A lone tyrosine sits on a strand in one surface patch of an MmcQ/YjbR family DNA-binding protein, among loops and helices that mix charged side chains with prolines and valines. This protein is our target, and the binder is a nanobody.

Target sequence: MTPDDVAAHAESLAGVKRKGTEARPAWYVRDRLVVRLDDPNTLVVRVPLERREALVARHPETFGVPPRMEAHHKVEAYLDVADARAVREAIDLAWQMQRH

Starting nanobody: EVQLVESGGGLVQPGGSLRLSCAASGFTISSNYMSWVRQAPGKGLEWIGRIKRRGYTQYNPSLKSLVTISRDNSKNTLYLQMNSLRAEDTATYYCAKERSLGYPISGPWYYAYWGQGTTVTVSS

Predicted structure:
């Protein structure tokens, strides 16, 4: 999965606006973060805590939760090894959460 | 067998510099996310930073002006350069391999393997 694949999916979602820099793009809906790229391989997605454990357990190679991230509604995704369907699902969950 | 061996600790004066090494065996460091973590006496673990598979680095914001993480893939070795050391930098320093496939994603399981640590003492 590539950064362009992430951008294409995020920008297909209603009300999503691209922000941030060219090197670190981010996508928002209603001024709330949906997904951002920290670098070309590392994605951060705003996922509700109650959905995060199941998502990562189902796709343990795609997602990670570093200890410093545990208390936040976030998950990392690693694009070089990611299941692209799982990443799109996580972005959709983030969009649903943030648009309301 | 996975092993991580930290070295290069010792006594250093305030304001000094030190480079720590982490020799890895049983896996390829360039194929993994690798972290440096420290523990001061009587305190909890503090994350210093990491180097990612593609060589991108990320640092604890409170330490990023003082530390640099690098690796030598031909020696399968991770490095931590520390500058302008202070008494509060006295700690045991660990390198850690971030989780392997099949591990749970959170809590203490995020770091799959740890070294035994190397101790840095910053004192006059």
């Amino acid at each position: 999965m590539t950064p362009d694949d992430v951008a294409a999916h995020a920008e297909s979602l209603a009300g999503v606006k691209r922000k941030g820099t060219e090197a670190r793009p981010a996508w928002y809906v209603r001024d709330r973060l949906v997904v951002r790229l920290d670098d070309p391989n590392t994605l951060v997605v705003r996922v509700p805590l109650e959905r995060r454990e199941a998502l990562v357990a189902r796709h343990p190679e795609t997602f990670g939760v570093p200890p410093r991230m545990e208390a936040h509604h976030k998950v990392e995704a690693y694009l070089d090894v990611a299941d692209a369907r799982a990443v799109r699902e996580a972005i959709d969950l983030a969009w649903q959460m943030q648009r309301h | 067998e996975v092993q991580l061996v930290e070295s290069g600790g010792g006594l250093v004066q305030p304001g000094g510099s030190l480079r720590l090494s982490c020799a890895a065996s049983g896996f390829t460091i360039s194929s993994n996310y690798m972290s440096w973590v420290r523990q001061a006496p009587g305190k909890g673990l503090e994350w210093i930073g990491r180097i990612k598979r593609r060589g991108y680095t990320q640092y604890n914001p409170s330490l990023k002006s003082l530390v640099t993480i690098s690796r030598d893939n031909s020696k399968n070795t991770l490095y931590l350069q520390m500058n302008s050391l202070r008494a509060e930098d006295t700690a045991t320093y660990y390198c850690a391999k971030e989780r392997s496939l099949g591990y749970p994603i959170s809590g203490p399981w995020y770091y799959a393997y740890w070294g035994q640590g190397t101790t840095v003492t910053v004192s006059s």

All structures and outcomes here are computed predictions, and none has been tested experimentally. Each step mutates the template, meaning the best design so far, and is judged against it. Residues are numbered sequentially along each chain, not by an antibody scheme.

The first step is Arg99Leu, which trades a positive charge in the binder's CDR3 for a hydrophobic side chain. The starting nanobody cannot be placed reliably on the target, so Arg99 has no known partners. The predicted verdict is destabilizing for binding. The variant's placement is also uncertain, leaving no contacts to explain why.

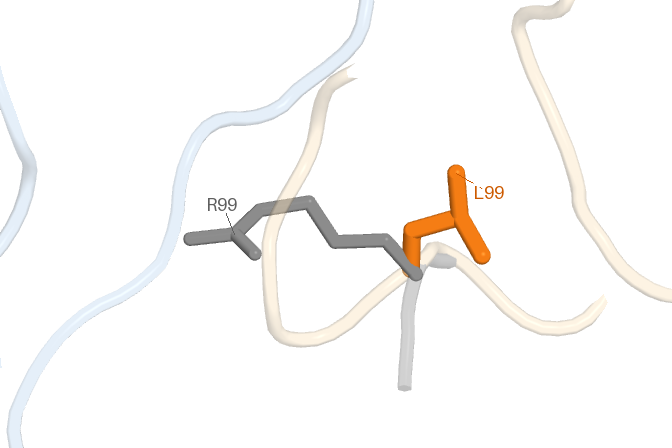
Arg99Leu, with the old binder overlaid on the new pose and no target residue near enough to draw; close-ups show old side chains in gray, new ones in orange and target residues in blue. Each close-up shows one of several predicted models, with close polar atoms joined by dashes; a bond that most other predictions lack is treated as absent in the text.

Arg99Tyr tries an aromatic ring at the same position. If it is introduced, binding is expected to stay about the same. No dependable pose emerges, and the template keeps its arginine.

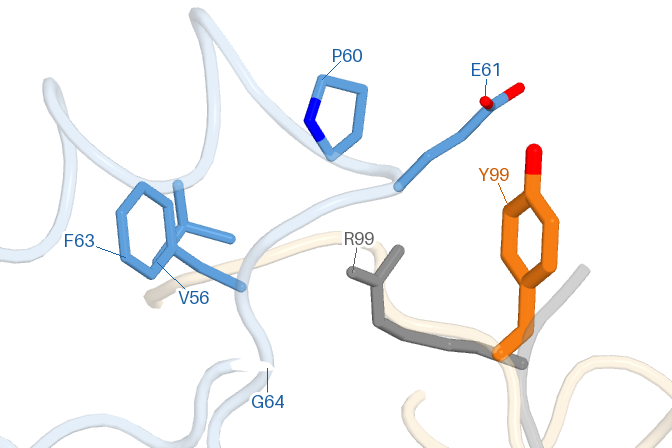
Arg99Tyr, with target Val56, Pro60, Glu61, Phe63 and Gly64.

Tyr33Trp enlarges a CDR1 ring whose contacts are undefined. According to the prediction, this variant binds worse than the template. Its position on the target is too doubtful to supply a reason.

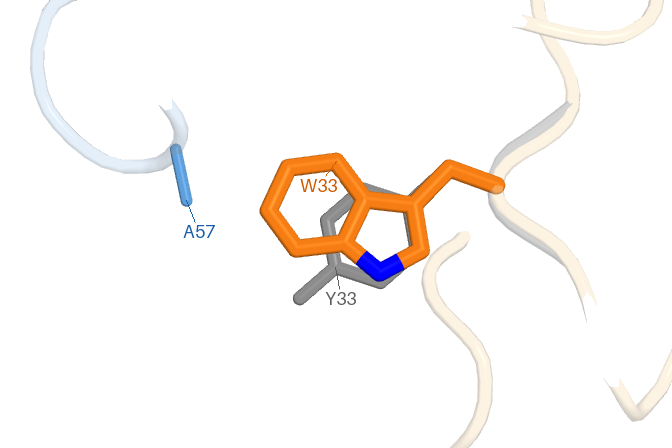
Tyr33Trp, with target Ala57 and the old binder overlaid on the new pose.

In CDR2, Tyr56Ile replaces another unplaced ring with a branched aliphatic group. The computed effect is to destabilize binding, again without a trustworthy interface to inspect.

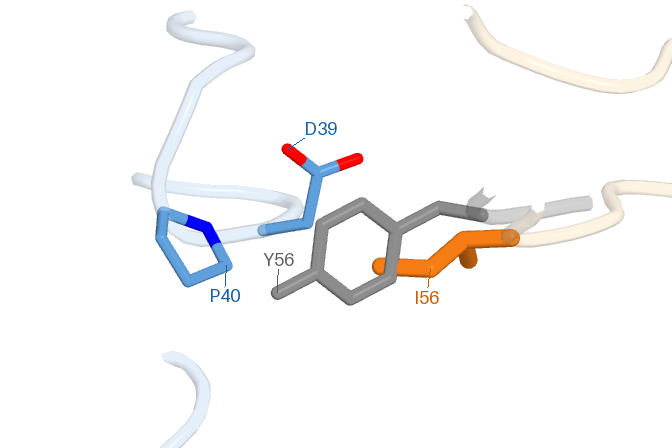
Tyr56Ile, with target Asp39 and Pro40.

Arg53Tyr removes a CDR2 charge that has no assigned partner. With this mutation, binding is predicted to weaken. How the proteins meet remains unresolved.

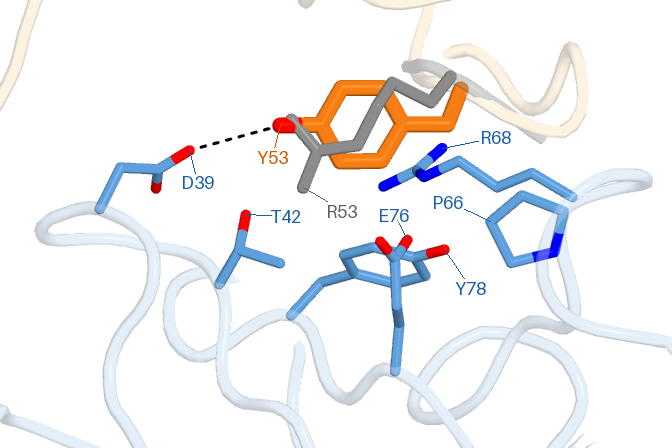
Arg53Tyr, overlaid on the new pose, with target residues including Asp39, Arg68, Glu76 and Tyr78.

Arg99Ser and Gly107Gln come together, shrinking one CDR3 residue and enlarging another, neither with established contacts. The double variant is modelled as binding worse than the template. It has no reliable pose, and the blame cannot be divided between the mutations.

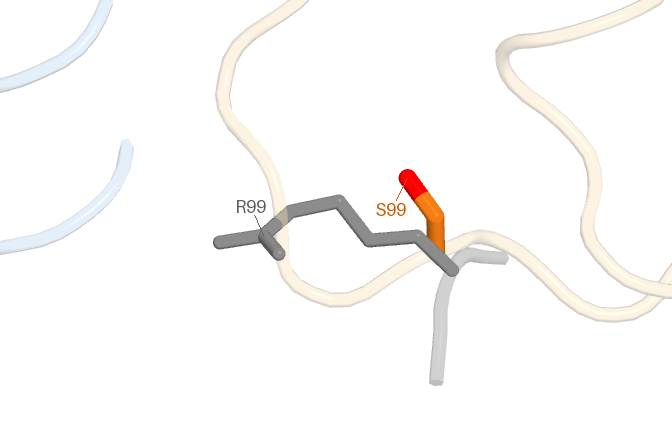
Arg99Ser, overlaid on the new pose, with no target residue close enough to draw.

Gly107His changes that glycine alone, adding an imidazole ring. The prediction classes it as destabilizing for binding. Glycine permits backbone shapes that other residues resist, which may matter here, though no contacts confirm it.

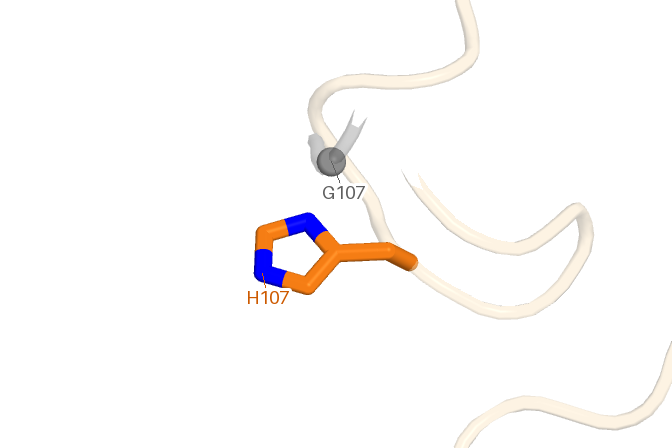
Gly107His, overlaid on the new pose, with no target residue within drawing range.

Gln58Lys puts a positive charge in place of a neutral CDR2 amide with no known partner. If the lysine goes in, binding is expected to weaken. The pose is still too uncertain to interpret.

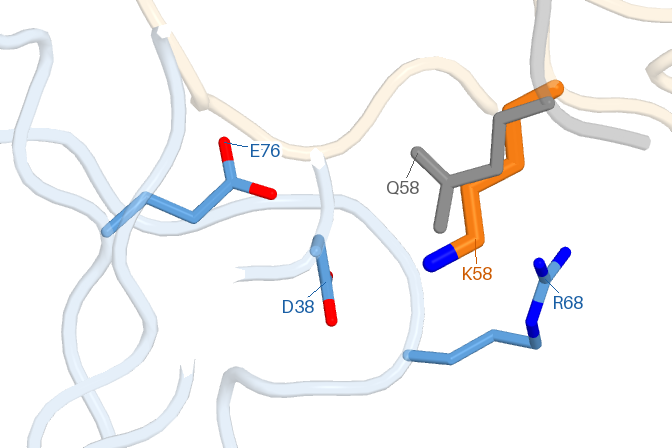
Gln58Lys, with target Asp38, Arg68 and Glu76.

Gly107Tyr gives the unplaced CDR3 glycine a larger ring. The prediction has this variant binding worse than the template, which is still the starting nanobody. As with histidine, added bulk or lost flexibility is only a guess at the cause.

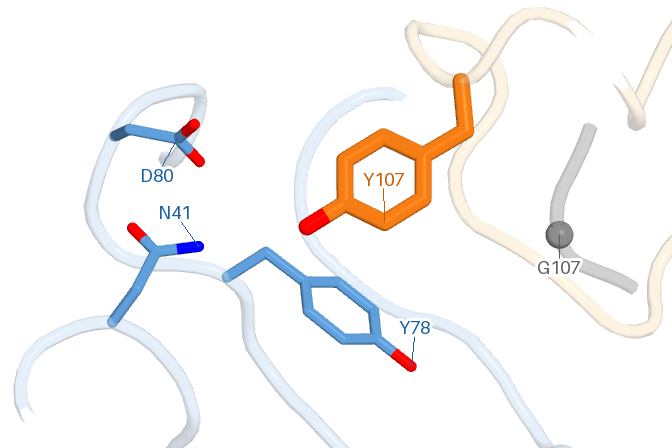
Gly107Tyr, overlaid on the new pose, with target Asn41, Tyr78 and Asp80.

Arg54Leu exchanges a CDR2 arginine, also without defined contacts, for a shorter nonpolar residue. The predicted verdict is stabilizing for binding, and this variant becomes the template. There is now a credible pose, with Leu54 resting against Pro40 and Asn41 in a target loop. Leucine plausibly suits the proline ring better than a charged group does. It also shortens the binder's run of positive residues at 52 to 54, which may help CDR2 settle.

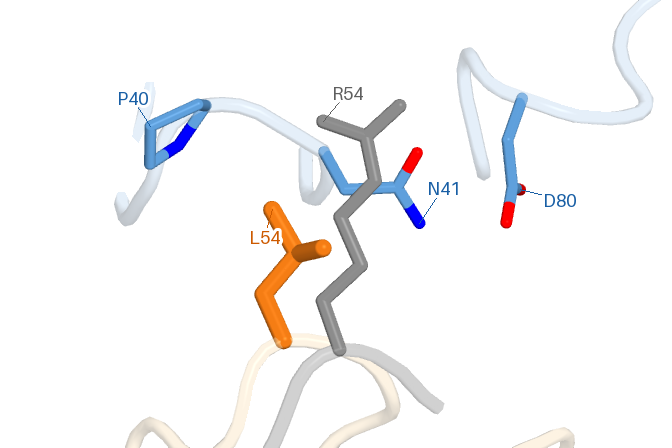
Arg54Leu, with target Pro40, Asn41 and Asp80.

The next step pairs Tyr33Phe with Gln58Asp. In the template, Tyr33 hydrogen-bonds to target Asn41 and Thr42 and lies against Tyr78, the site's lone tyrosine, while binder Gln58 hydrogen-bonds to target Arg68. With both mutations, predicted binding improves greatly, and both are carried forward.

Phe33 gives up the hydrogen bonds but keeps its contact with target Tyr78. Asp58 forms a salt bridge with target Arg68, despite lying near the like charge of target Glu76. Elsewhere, binder Arg53, Leu54 and Tyr56 gain packing against target Val81, Asp80 and Asn41, respectively. The new charge pair and a closer fit of CDR2 could both contribute, so neither mutation can take the credit alone.

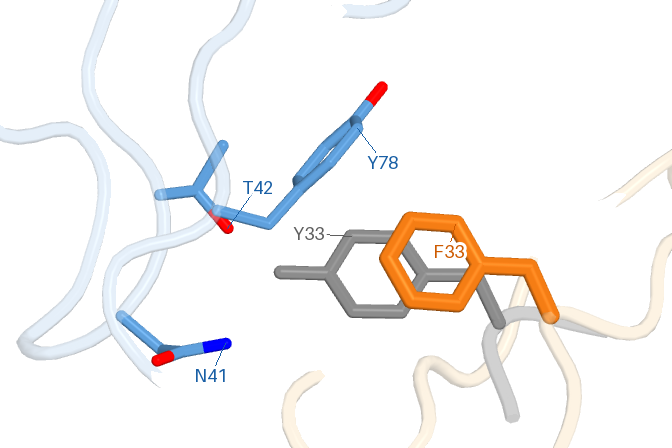
Tyr33Phe, with target Asn41, Thr42 and Tyr78.

Lys52Asp reverses the charge of a CDR2 residue that forms a salt bridge with target Asp39 and a hydrogen bond with target Thr42. According to the prediction, the variant binds far worse than the template, and its placement becomes unreliable. Aspartate is probably too short to replace lysine's contacts, and it would face an acid that repels it.

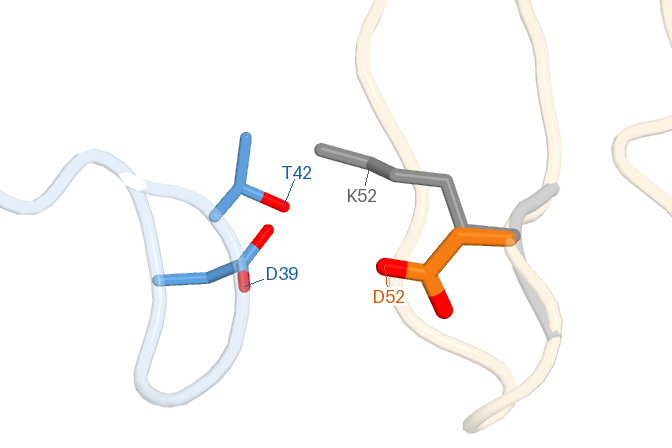
Lys52Asp, with target Asp39 and Thr42 and the variant overlaid on the template's pose.

Asp58Ile puts a hydrocarbon where the binder pairs with target Arg68, close to target Glu76. The computed effect is strongly destabilizing for binding, and no convincing pose remains. Any relief from repulsion by the glutamate seems too small to pay for leaving the arginine without this polar partner. A preference for complementing that arginine would also fit the earlier result with lysine.

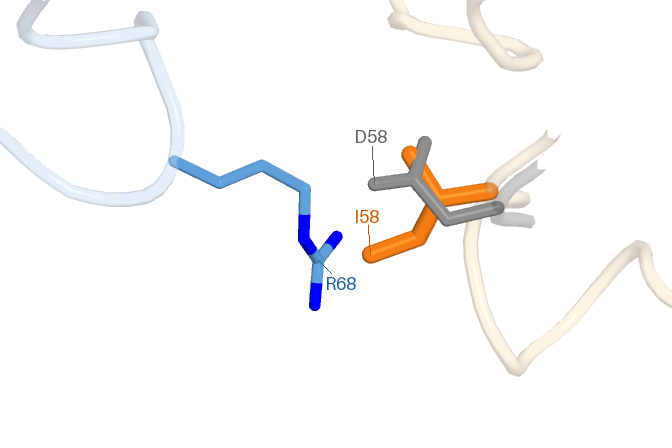
Asp58Ile, with target Arg68.

Arg50Asn shortens and neutralizes a CDR2 residue with the mirror-image arrangement: a salt bridge to target Glu76 and a like charge nearby in target Arg68. If it is introduced, binding is predicted to weaken sharply. Asn50 makes no consistent contact with the target, probably because it lacks both reach and charge. Binder Arg50 and Asp58 thus appear to match two opposite charges on the target, and both stay.

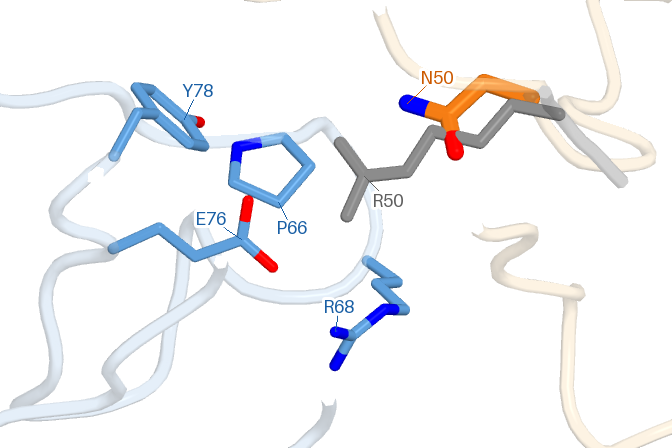
Arg50Asn, with target Pro66, Arg68, Glu76 and Tyr78.

Gly107Lys adds a long, positive side chain where CDR3 just grazes target Pro67 and Glu70. This variant is modelled as binding far worse than the template. The lysine only brushes Glu70 and forms no salt bridge, so a nearby opposite charge is evidently not enough. These slight contacts do not explain so large a loss, but every replacement tried here is consistent with the loop needing glycine's small size or flexibility.

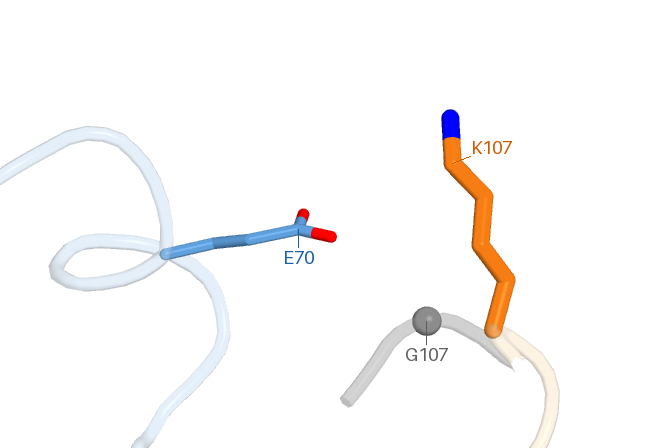
Gly107Lys, with target Glu70.

Gly102Phe puts an aromatic ring on another CDR3 glycine, one in only glancing contact with target Pro60. The predicted verdict is stabilizing for binding, and the mutation joins the template. Phe102 nestles against target Phe63, Gly64 and Tyr78, and its backbone hydrogen-bonds to that of target Pro60. Binder Tyr103 and Ile105 also gain packing against target Val56 and Val65, respectively. The ring likely covers an available nonpolar surface and helps seat the neighboring stretch of CDR3.

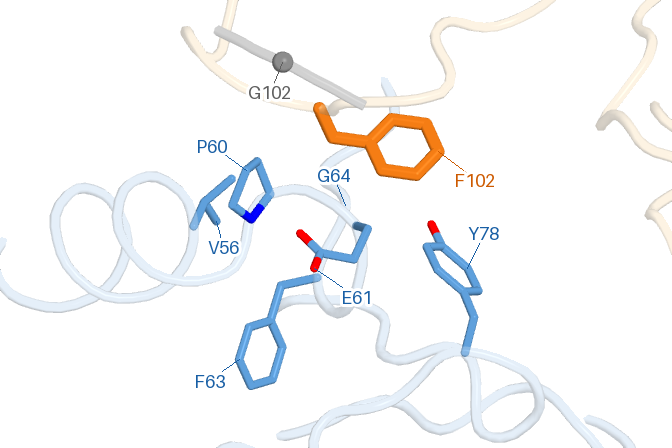
Gly102Phe, overlaid on the new pose, with target Val56, Pro60, Glu61, Phe63, Gly64 and Tyr78.

The best design of the series carries Tyr33Phe, Arg54Leu, Gln58Asp and Gly102Phe. It has a confidently modelled interface and is predicted to bind far better than the start.

Final nanobody: EVQLVESGGGLVQPGGSLRLSCAASGFTISSNFMSWVRQAPGKGLEWIGRIKRLGYTDYNPSLKSLVTISRDNSKNTLYLQMNSLRAEDTATYYCAKERSLFYPISGPWYYAYWGQGTTVTVSS

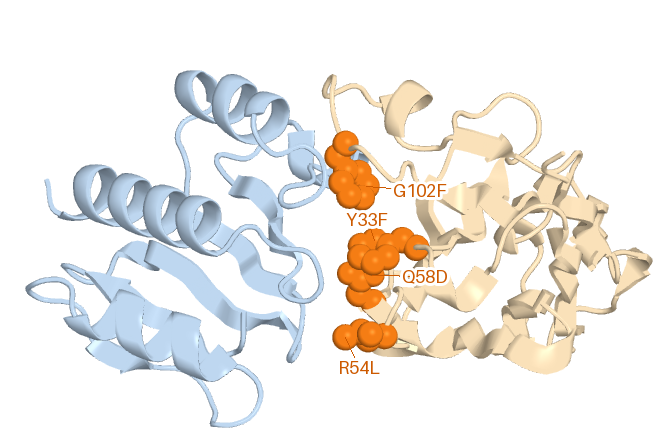
The whole final complex, with the target in pale blue, the binder in pale orange and side chains that differ from the start as orange spheres.

Against this target, the predictions favor a CDR2 with precisely placed charges: long, positive side chains at 50 and 52 for target Glu76 and Asp39, and an acid at 58 for target Arg68. Binder Arg53 adds a salt bridge to target Asp80, while a nonpolar residue at 54 and an aromatic one at 56 cover the target loop around Asn41. Trp47, in the binder's framework, also lies against target Arg68.

They also favor phenylalanines at binder positions 33 and 102, both meeting target Tyr78. Nonpolar and aromatic CDR3 residues extend that surface, although no step varies them: Leu101 on target Pro60, Tyr103 and Ile105 on target Val56, and Tyr110 on target Val65 to Pro67. Binder position 107 is best left as glycine, whose backbone hydrogen-bonds to target Glu70 in the final model. The changes to avoid, by these predictions, are removing or reversing the paired charges, placing arginine at 54 or tryptophan at 33, and adding bulk at 107.